# Editing a minibinder against an ABM domain-containing protein

The target is an ABM domain-containing protein from Oceanospirillaceae.

Target sequence: MIRVLIERNIMDGLEDIYEESVRNILQSAIQAPGFLAGESMKDASNPLRRLTLSKWRSIQDWNNWNNSNQRTELMYKIDPMLSEPEKITILEHA

Starting binder: HHHHHSEEEEEKMLRYLENLFVFIRILNKLVELFIKGEGDKERVKKNIEQTIERLEKLIEELKKFNDEEVNKIVEIAEEKVEAIKDFLKKNQ

The two are predicted to dock like this:
């Protein structure tokens, strides 16, 4: 069982579009094998800094989703809103 | 001569075109924000410039398909980018 932290920095004025796009990608991830949970958050002191935290049965299930056509197509809408590339951190229970 | 594409190449070309339209939509939103004076003005200007740079790279990739209809779309996008660059120079 693993957690995946995704950190993103969005451009000014795109918050509503970003939030809709993230809801869409999370809705798609719910259907992916091994998805257990997910939530979207924003940094309270920097609203342009956005995070998603997801929980997956295995790293193999995460890799299958991360490399899927479904995620790739949804990310075409998110990537243009980012001022820098997203950062993905794979987390295991200590 | 017209350039004929495989199914795989055509799918890639259509994905790049969809990406182009998303970048143009984002660019339009950023320019609107700049005109209204919303957000951090210097950061919004930087975001516009960065978006233009990404858009220009995508335009160069789209030209590589050597597709007549794609090139018409690319020309329109290039004209829009130049108009926005000129606008930004006037409003420094």
């Amino acid at each position: 069982m693993i957690r995946v932290l995704i950190e993103r920095n969005i451009m000014d004025g795109l918050e509503d579009i970003y939030e809709e796009s993230v809801r869409n990608i999370l809705q798609s991830a719910i259907q992916a094998p091994g998805f257990l949970a997910g939530e979207s958050m924003k940094d309270a002191s920097n609203p342009l800094r956005r995070l998603t935290l997801s929980k997956w049965r295995s790293i193999q299930d995460w890799n299958n989703w991360n490399n899927s056509n479904q995620r790739t197509e949804l990310m075409y809408k998110i990537d243009p809103m980012l001022s820098e590339p997203e950062k993905i951190t794979i987390l295991e229970h200590a | 001569h017209h350039h004929h594409h495989s199914e795989e190449e055509e799918e890639k070309m259509l994905r790049y075109l969809e990406n182009l339209f998303v970048f143009i939509r984002i660019l339009n939103k950023l320019v609107e924000l700049f005109i209204k004076g919303e957000g951090d003005k210097e950061r919004v200007k930087k975001n516009i410039e960065q978006t233009i740079e990404r858009l220009e790279k995508l335009i160069e990739e789209l030209k590589k398909f050597n597709d007549e209809e794609v090139n018409k779309i690319v020309e329109i996008a290039e004209e829009k980018v130049e108009a926005i660059k000129d606008f930004l120079k006037k409003n420094q």

All structures and binding outcomes here are a model's predictions, presumably reasonable but not measured.

## Round 1: I26L and T51Y

Against the incumbent, initially the starting binder, the I26L/T51Y variant is predicted to lose heavily on affinity. Binder I26 packs against target L14 and M81, while T51 only grazes target M11. The variant cannot be placed reliably, so whether the bulky tyrosine or the reshaped side chain at 26 is responsible remains unknown.

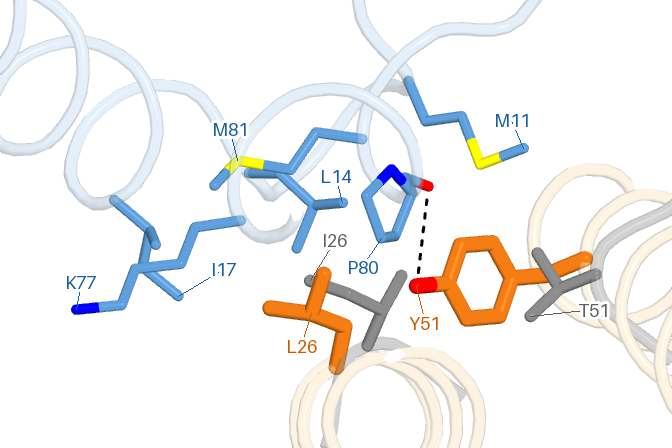
I26L and T51Y near target M11, L14 and M81, with old side chains gray, new ones orange and target residues blue. These views use one predicted model apiece and draw its polar contacts as dashes; a bond that most other predictions lack is treated as absent in the text.

## Round 2: N19Q and R43Q

For predicted binding, N19Q with R43Q is very harmful. Binder N19 rests on target Y76, whereas Q19 only brushes Y76 and P80. Neutral Q43 gives up the arginine's packing and salt bridge with target D12, and binder K29, L30 and L33 also lose contacts. Removing the charge pair may loosen that end of the interface.

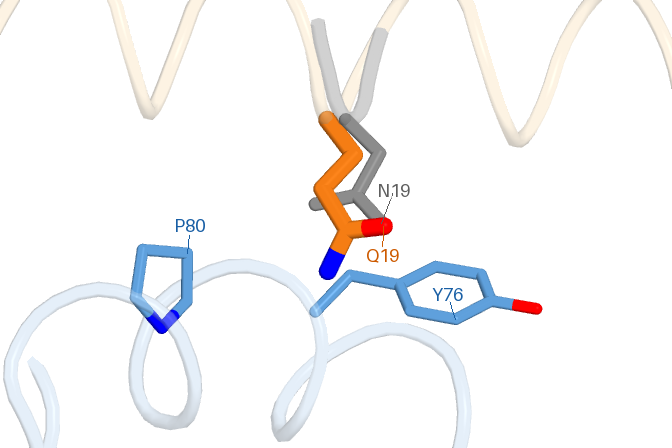
N19Q beside target Y76 and P80.

## Round 3: V22I and Q50K

For the binder carrying V22I and Q50K, modelled association is disfavored relative to the incumbent. Binder I22 covers target K77 and P80 just as valine does. K50 retains the glutamine's hydrogen bond to the backbone of target S83 but stops packing against that residue, a possible source of the loss.

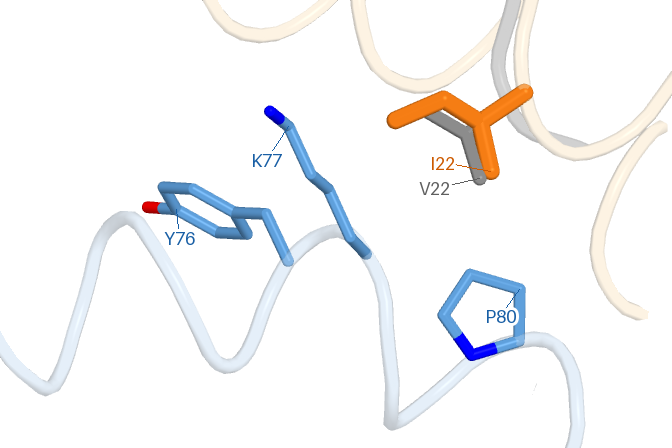
V22I beside target Y76, K77 and P80.

## Round 4: N47W and Q50N

With N47W and Q50N, the binder is expected to end up binding far worse. In the incumbent, N47 lies against target M11 and hydrogen-bonds to D12, while Q50 bonds to the target's S83 backbone. No dependable arrangement emerges for the variant. Tryptophan may be too large for the first site, or asparagine too short for the second.

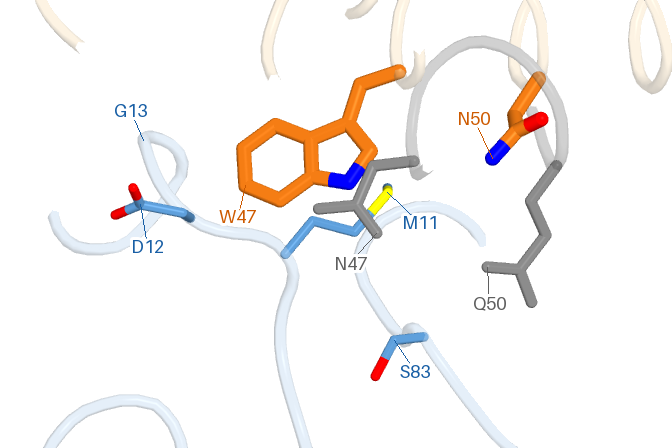
N47W and Q50N with target M11, D12, G13 and S83.

## Round 5: K29F and Q50R

The K29F/Q50R variant falls far behind the incumbent in predicted affinity. Binder K29 lies along target L14 and I17, whereas F29 touches G13 and L14. R50 keeps the bond to the target's S83 backbone without the packing, and binder I26 leaves target M81. These lost contacts seem to outweigh new packing and a salt bridge between binder R54 and target D79.

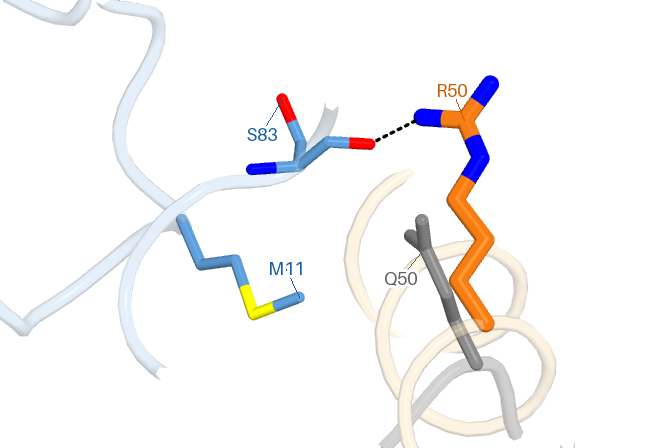
Q50R beside target M11 and S83.

## Round 6: N19M and T51A

N19M with T51A is computed to be highly detrimental to binding. The edits remove polar groups from binder N19, which sits on target Y76, and T51, which hardly reaches target M11. The model cannot settle on a complex, so contacts offer no explanation.

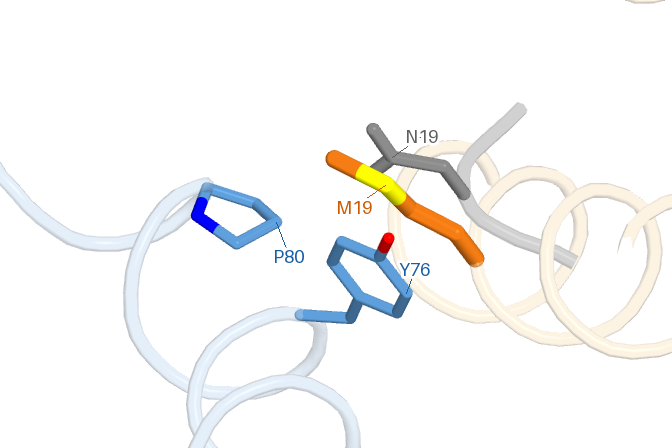
N19M beside target Y76 and P80.

## Round 7: I26L and V44T

With I26L and V44T, predicted association is strongly disfavored relative to the incumbent. Binder L26 adds target I17 and P80 to the isoleucine's contacts with L14 and M81. However, the more polar T44 loses the valine's hold on target D12, and binder L30, L33 and R43 stop packing around target M11 and D12. Extra contact in the middle apparently cannot offset a loosened loop.

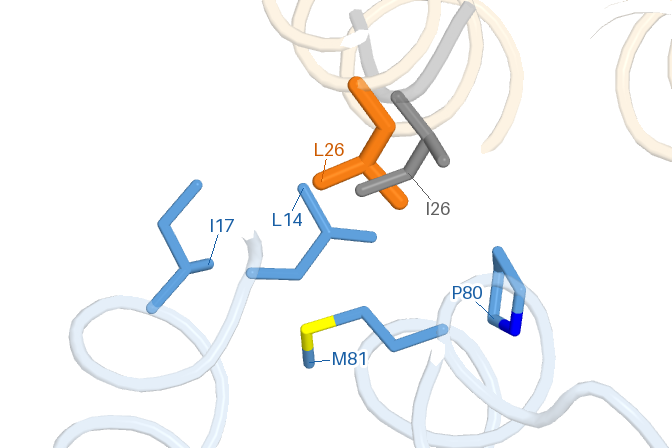
I26L among target L14, I17, P80 and M81.

## Round 8: Q50W and R54I

Given Q50W and R54I, the binder comes out binding much worse in the model. Binder Q50 and R54 hydrogen-bond to the backbone of target S83 and L82, respectively. Isoleucine cannot make such a bond with its side chain, and tryptophan adds considerable bulk. Either could matter, but the variant's placement is too uncertain to tell.

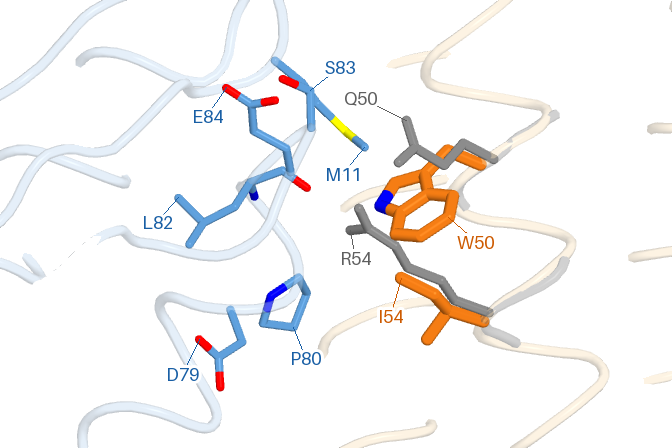
Q50W and R54I near target L82 and S83, with the variant laid onto the earlier design's pose.

## Round 9: F23L and T51M

Against the incumbent, the F23L/T51M variant loses by a wide margin on computed affinity. Binder F23 lies on target P80, a common pairing of aromatic and proline rings that leucine cannot reproduce. Methionine lengthens position 51 near target M11. With no trustworthy complex, the cause stays open.

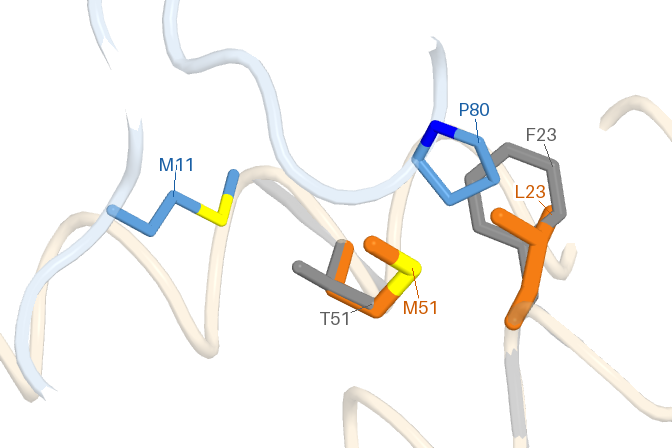
F23L and T51M near target M11 and P80, with the variant laid onto the earlier design's pose.

## Round 10: L33I and Q50R

L33I with Q50R is predicted to harm binding. Binder position 33 shifts from target D12 to G13, R50 trades the glutamine's hydrogen bond for a glancing contact with target S83, and K29 leaves target I17. Binder L30 gains target L14 and R54 pairs with target D79, but these gains seem insufficient.

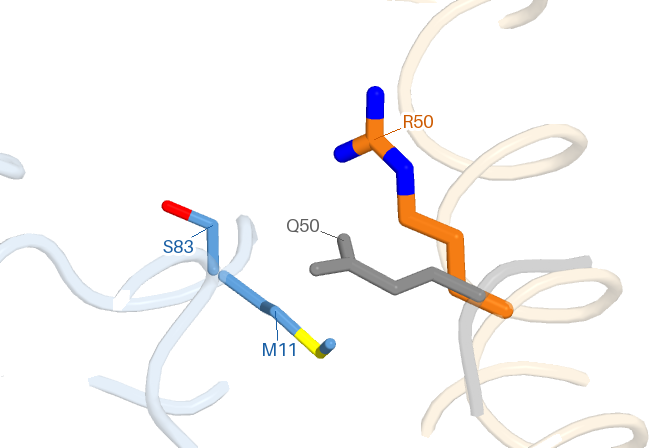
Q50R beside target M11 and S83.

## Round 11: I26L and K29G

For the I26L/K29G binder, computed association is less favorable than for the incumbent. The binder sits differently, with L26 reaching target K77 and P80 as well as L14 and M81. G29 keeps only a trace of the lysine's packing on target L14 and none on I17. Glycine also tends to destabilize helices, which may contribute.

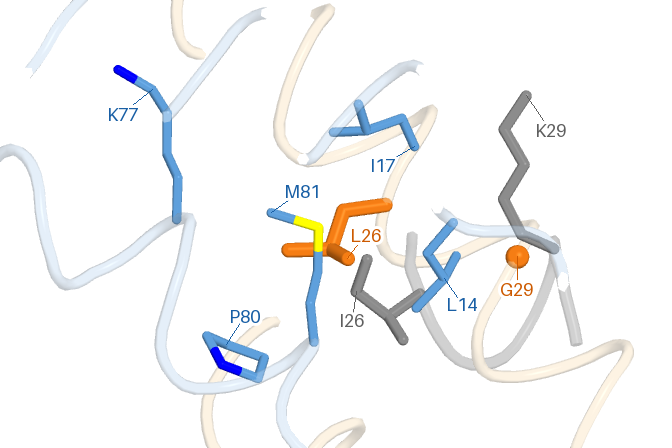
I26L and K29G with target L14, I17, K77, P80 and M81.

## Round 12: L30S and R43K

After L30S and R43K, the binder is expected to bind far less well. In the incumbent, L30 covers target M11, and R43 packs and pairs with target D12. The variant has no credible docked position. Lysine preserves the charge, so the cost may lie in the arginine's geometry or in the nonpolar surface that serine lacks.

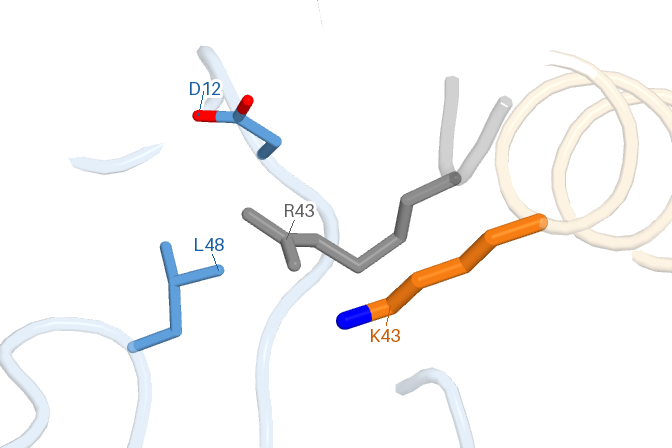
R43K beside target D12 and L48.

## Round 13: F23Y and N47D

The F23Y/N47D variant trails the incumbent badly in predicted affinity. Binder Y23 keeps the ring contact with target P80. D47 still touches target M11 but loses the asparagine's hydrogen bond to D12, from which binder V44 also withdraws. Repulsion between the aspartates is a plausible cause, and a new bond from binder R54 to the target's P80 backbone does not appear to compensate.

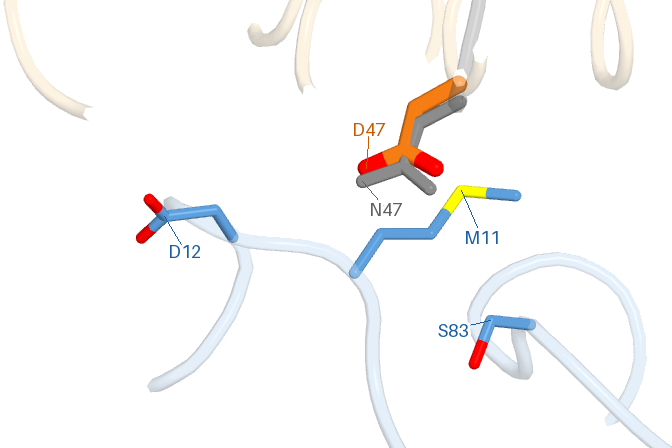
N47D with target M11, D12 and S83.

## Round 14: R25I and Q50L

For modelled binding, R25I with Q50L is beneficial, and this variant becomes the incumbent. Binder position 25 has no lasting target contact before or after. L50 gives up the hydrogen bond to target S83 but packs against both S83 and M11. Nonpolar contact with the methionine may be worth more than that bond, although an indirect effect of R25I cannot be excluded.

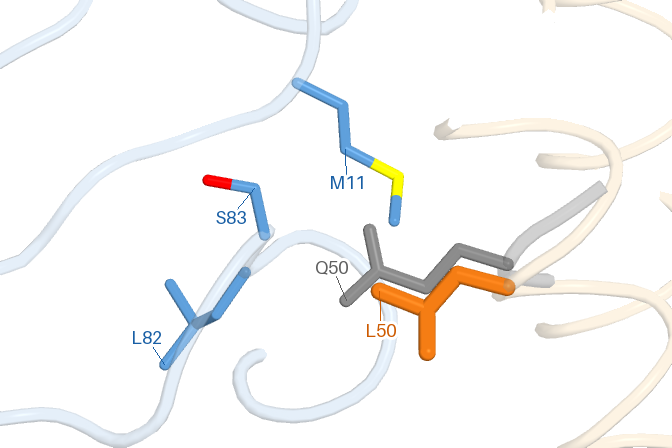
Q50L among target M11, L82 and S83.

## Round 15: R15L and N19Q

With R15L and N19Q, predicted association is favored over the incumbent, and both edits are carried forward. Binder L15 keeps the packing on target E73 and Y76 but forfeits the salt bridge that R15 makes to E73 in the round 14 design. Q19 preserves that design's hydrogen bond to the target's Y76 backbone and adds packing on Y76 and P80, while binder Y16 also meets Y76. Fuller coverage of the target tyrosine may explain the gain. N19Q also featured in round 2, so its effect may depend on the accompanying edits.

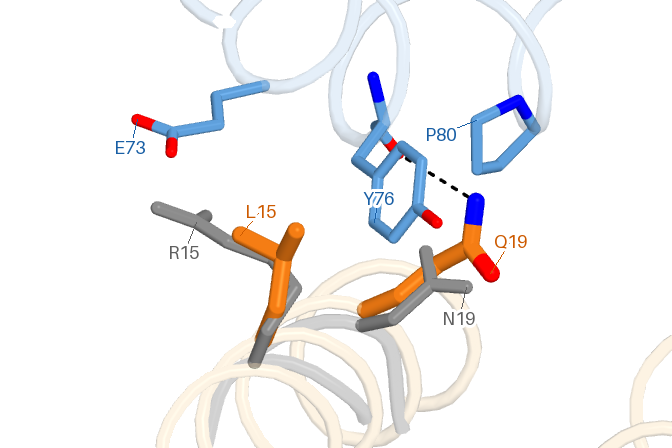
R15L and N19Q with target E73, Y76 and P80.

## Round 16: E18L and F23Y

Carrying E18L and F23Y, the binder ends up binding about as well as before in the model, and the incumbent stays. Binder L18 loses the glutamate's salt bridge to target K77, while Y23 rests on target P80 as phenylalanine does. Unless the effects cancel, that bridge is dispensable and tyrosine is tolerated, which points toward N47D as the problem in round 13.

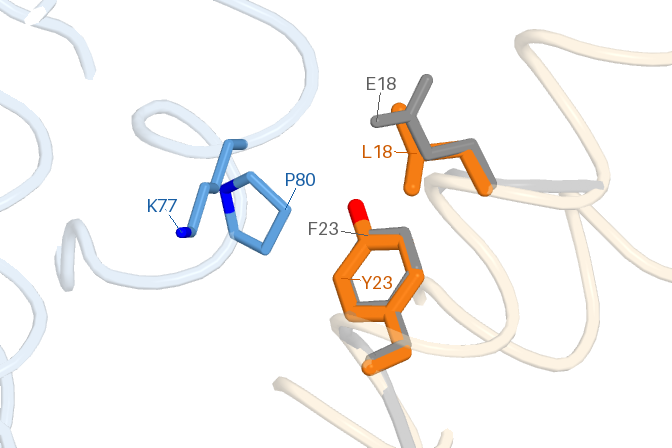
E18L and F23Y with target K77 and P80.

## Round 17: Q19E and L33P

Against the incumbent, the Q19E/L33P variant suffers a large predicted loss of affinity. Binder E19 still touches target Y76 but loses P80 and the backbone hydrogen bond, presumably because a carboxylate cannot donate one. P33 abandons the leucine's contact with target D12, and binder K29 leaves target G13. Proline probably distorts the first helix.

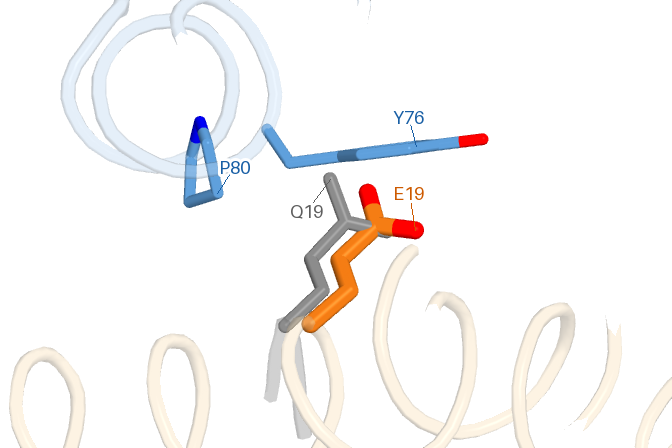
Q19E beside target Y76 and P80.

## Round 18: L15Y and K29M

L15Y with K29M is computed to impair binding. Binder Y15 keeps target Y76 but loses E73. Nearby, binder Y16 leaves target Y76, and Q19 loses its hydrogen bond and its contact with target P80, suggesting that the larger ring disturbs this cluster. M29 exchanges target G13 for I17 while keeping L14, and binder D40 gains a backbone hydrogen bond to target D12.

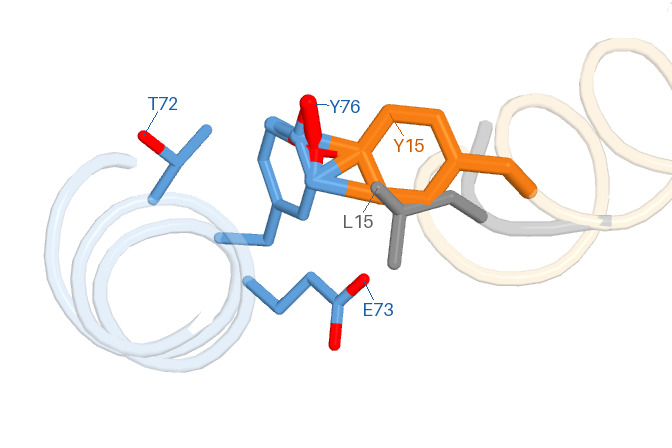
L15Y with target T72, E73 and Y76.

## Round 19: I26V and K29R

For the binder carrying I26V and K29R, modelled association is favored over the incumbent, and both edits are kept. The smaller V26 retains target L14 and P80 but releases M81. Where lysine packs on target G13 and L14, R29 lies along L14 and I17, hydrogen-bonds to the G13 backbone and forms a salt bridge with D16. Arginine's combination of a long nonpolar stem and a charged tip plausibly drives the gain, though neither edit is tested alone.

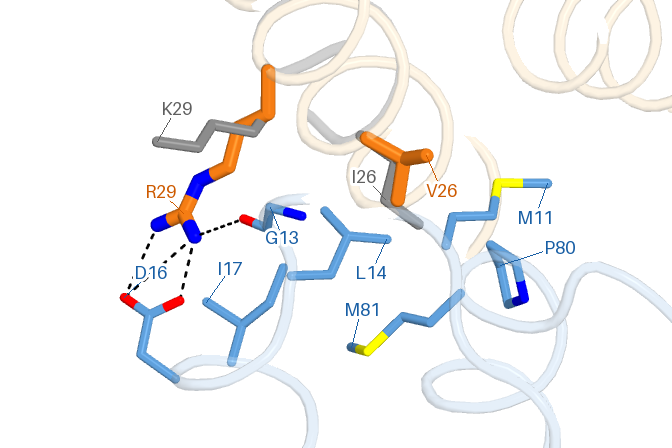
I26V and K29R with target G13, L14, D16, I17, P80 and M81.

## The resulting design

The round 19 variant is the best overall. It carries R15L, N19Q, R25I, I26V, K29R and Q50L, has a confidently modelled interface, and is predicted to bind far better than the starting binder.

Final binder: HHHHHSEEEEEKMLLYLEQLFVFIIVLNRLVELFIKGEGDKERVKKNIELTIERLEKLIEELKKFNDEEVNKIVEIAEEKVEAIKDFLKKNQ

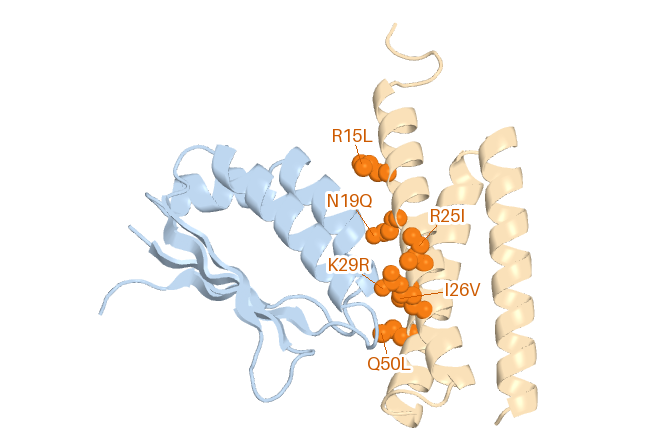
The whole final complex, with the target pale blue, the binder pale orange and side chains that differ from the start as orange spheres.

## What the predictions favor

Because edits come in pairs, these preferences are inferences. Along the binder's first helix, the predictions favor covering target Y76 and P80 with leucine at 15, tyrosine at 16, a hydrogen-bonding glutamine at 19, valine at 22 and an aromatic ring at 23. Near target L14, they favor a compact valine at 26 and an arginine at 29 that reaches target G13 and D16.

The target's M11–D12 loop appears especially sensitive. It is best served by nonpolar side chains at binder positions 30, 33, 44 and 50, arginine at 43 for the salt bridge, and asparagine at 47 for the hydrogen bond. Binder R54 secures the backbone of target L82.

The predictions argue against acids at binder positions 19 and 47, proline or glycine in the first helix, positive charge at 50, and weakening the contacts around target D12. Every variant with leucine at 26 or a replacement for T51 also fares worse in the model.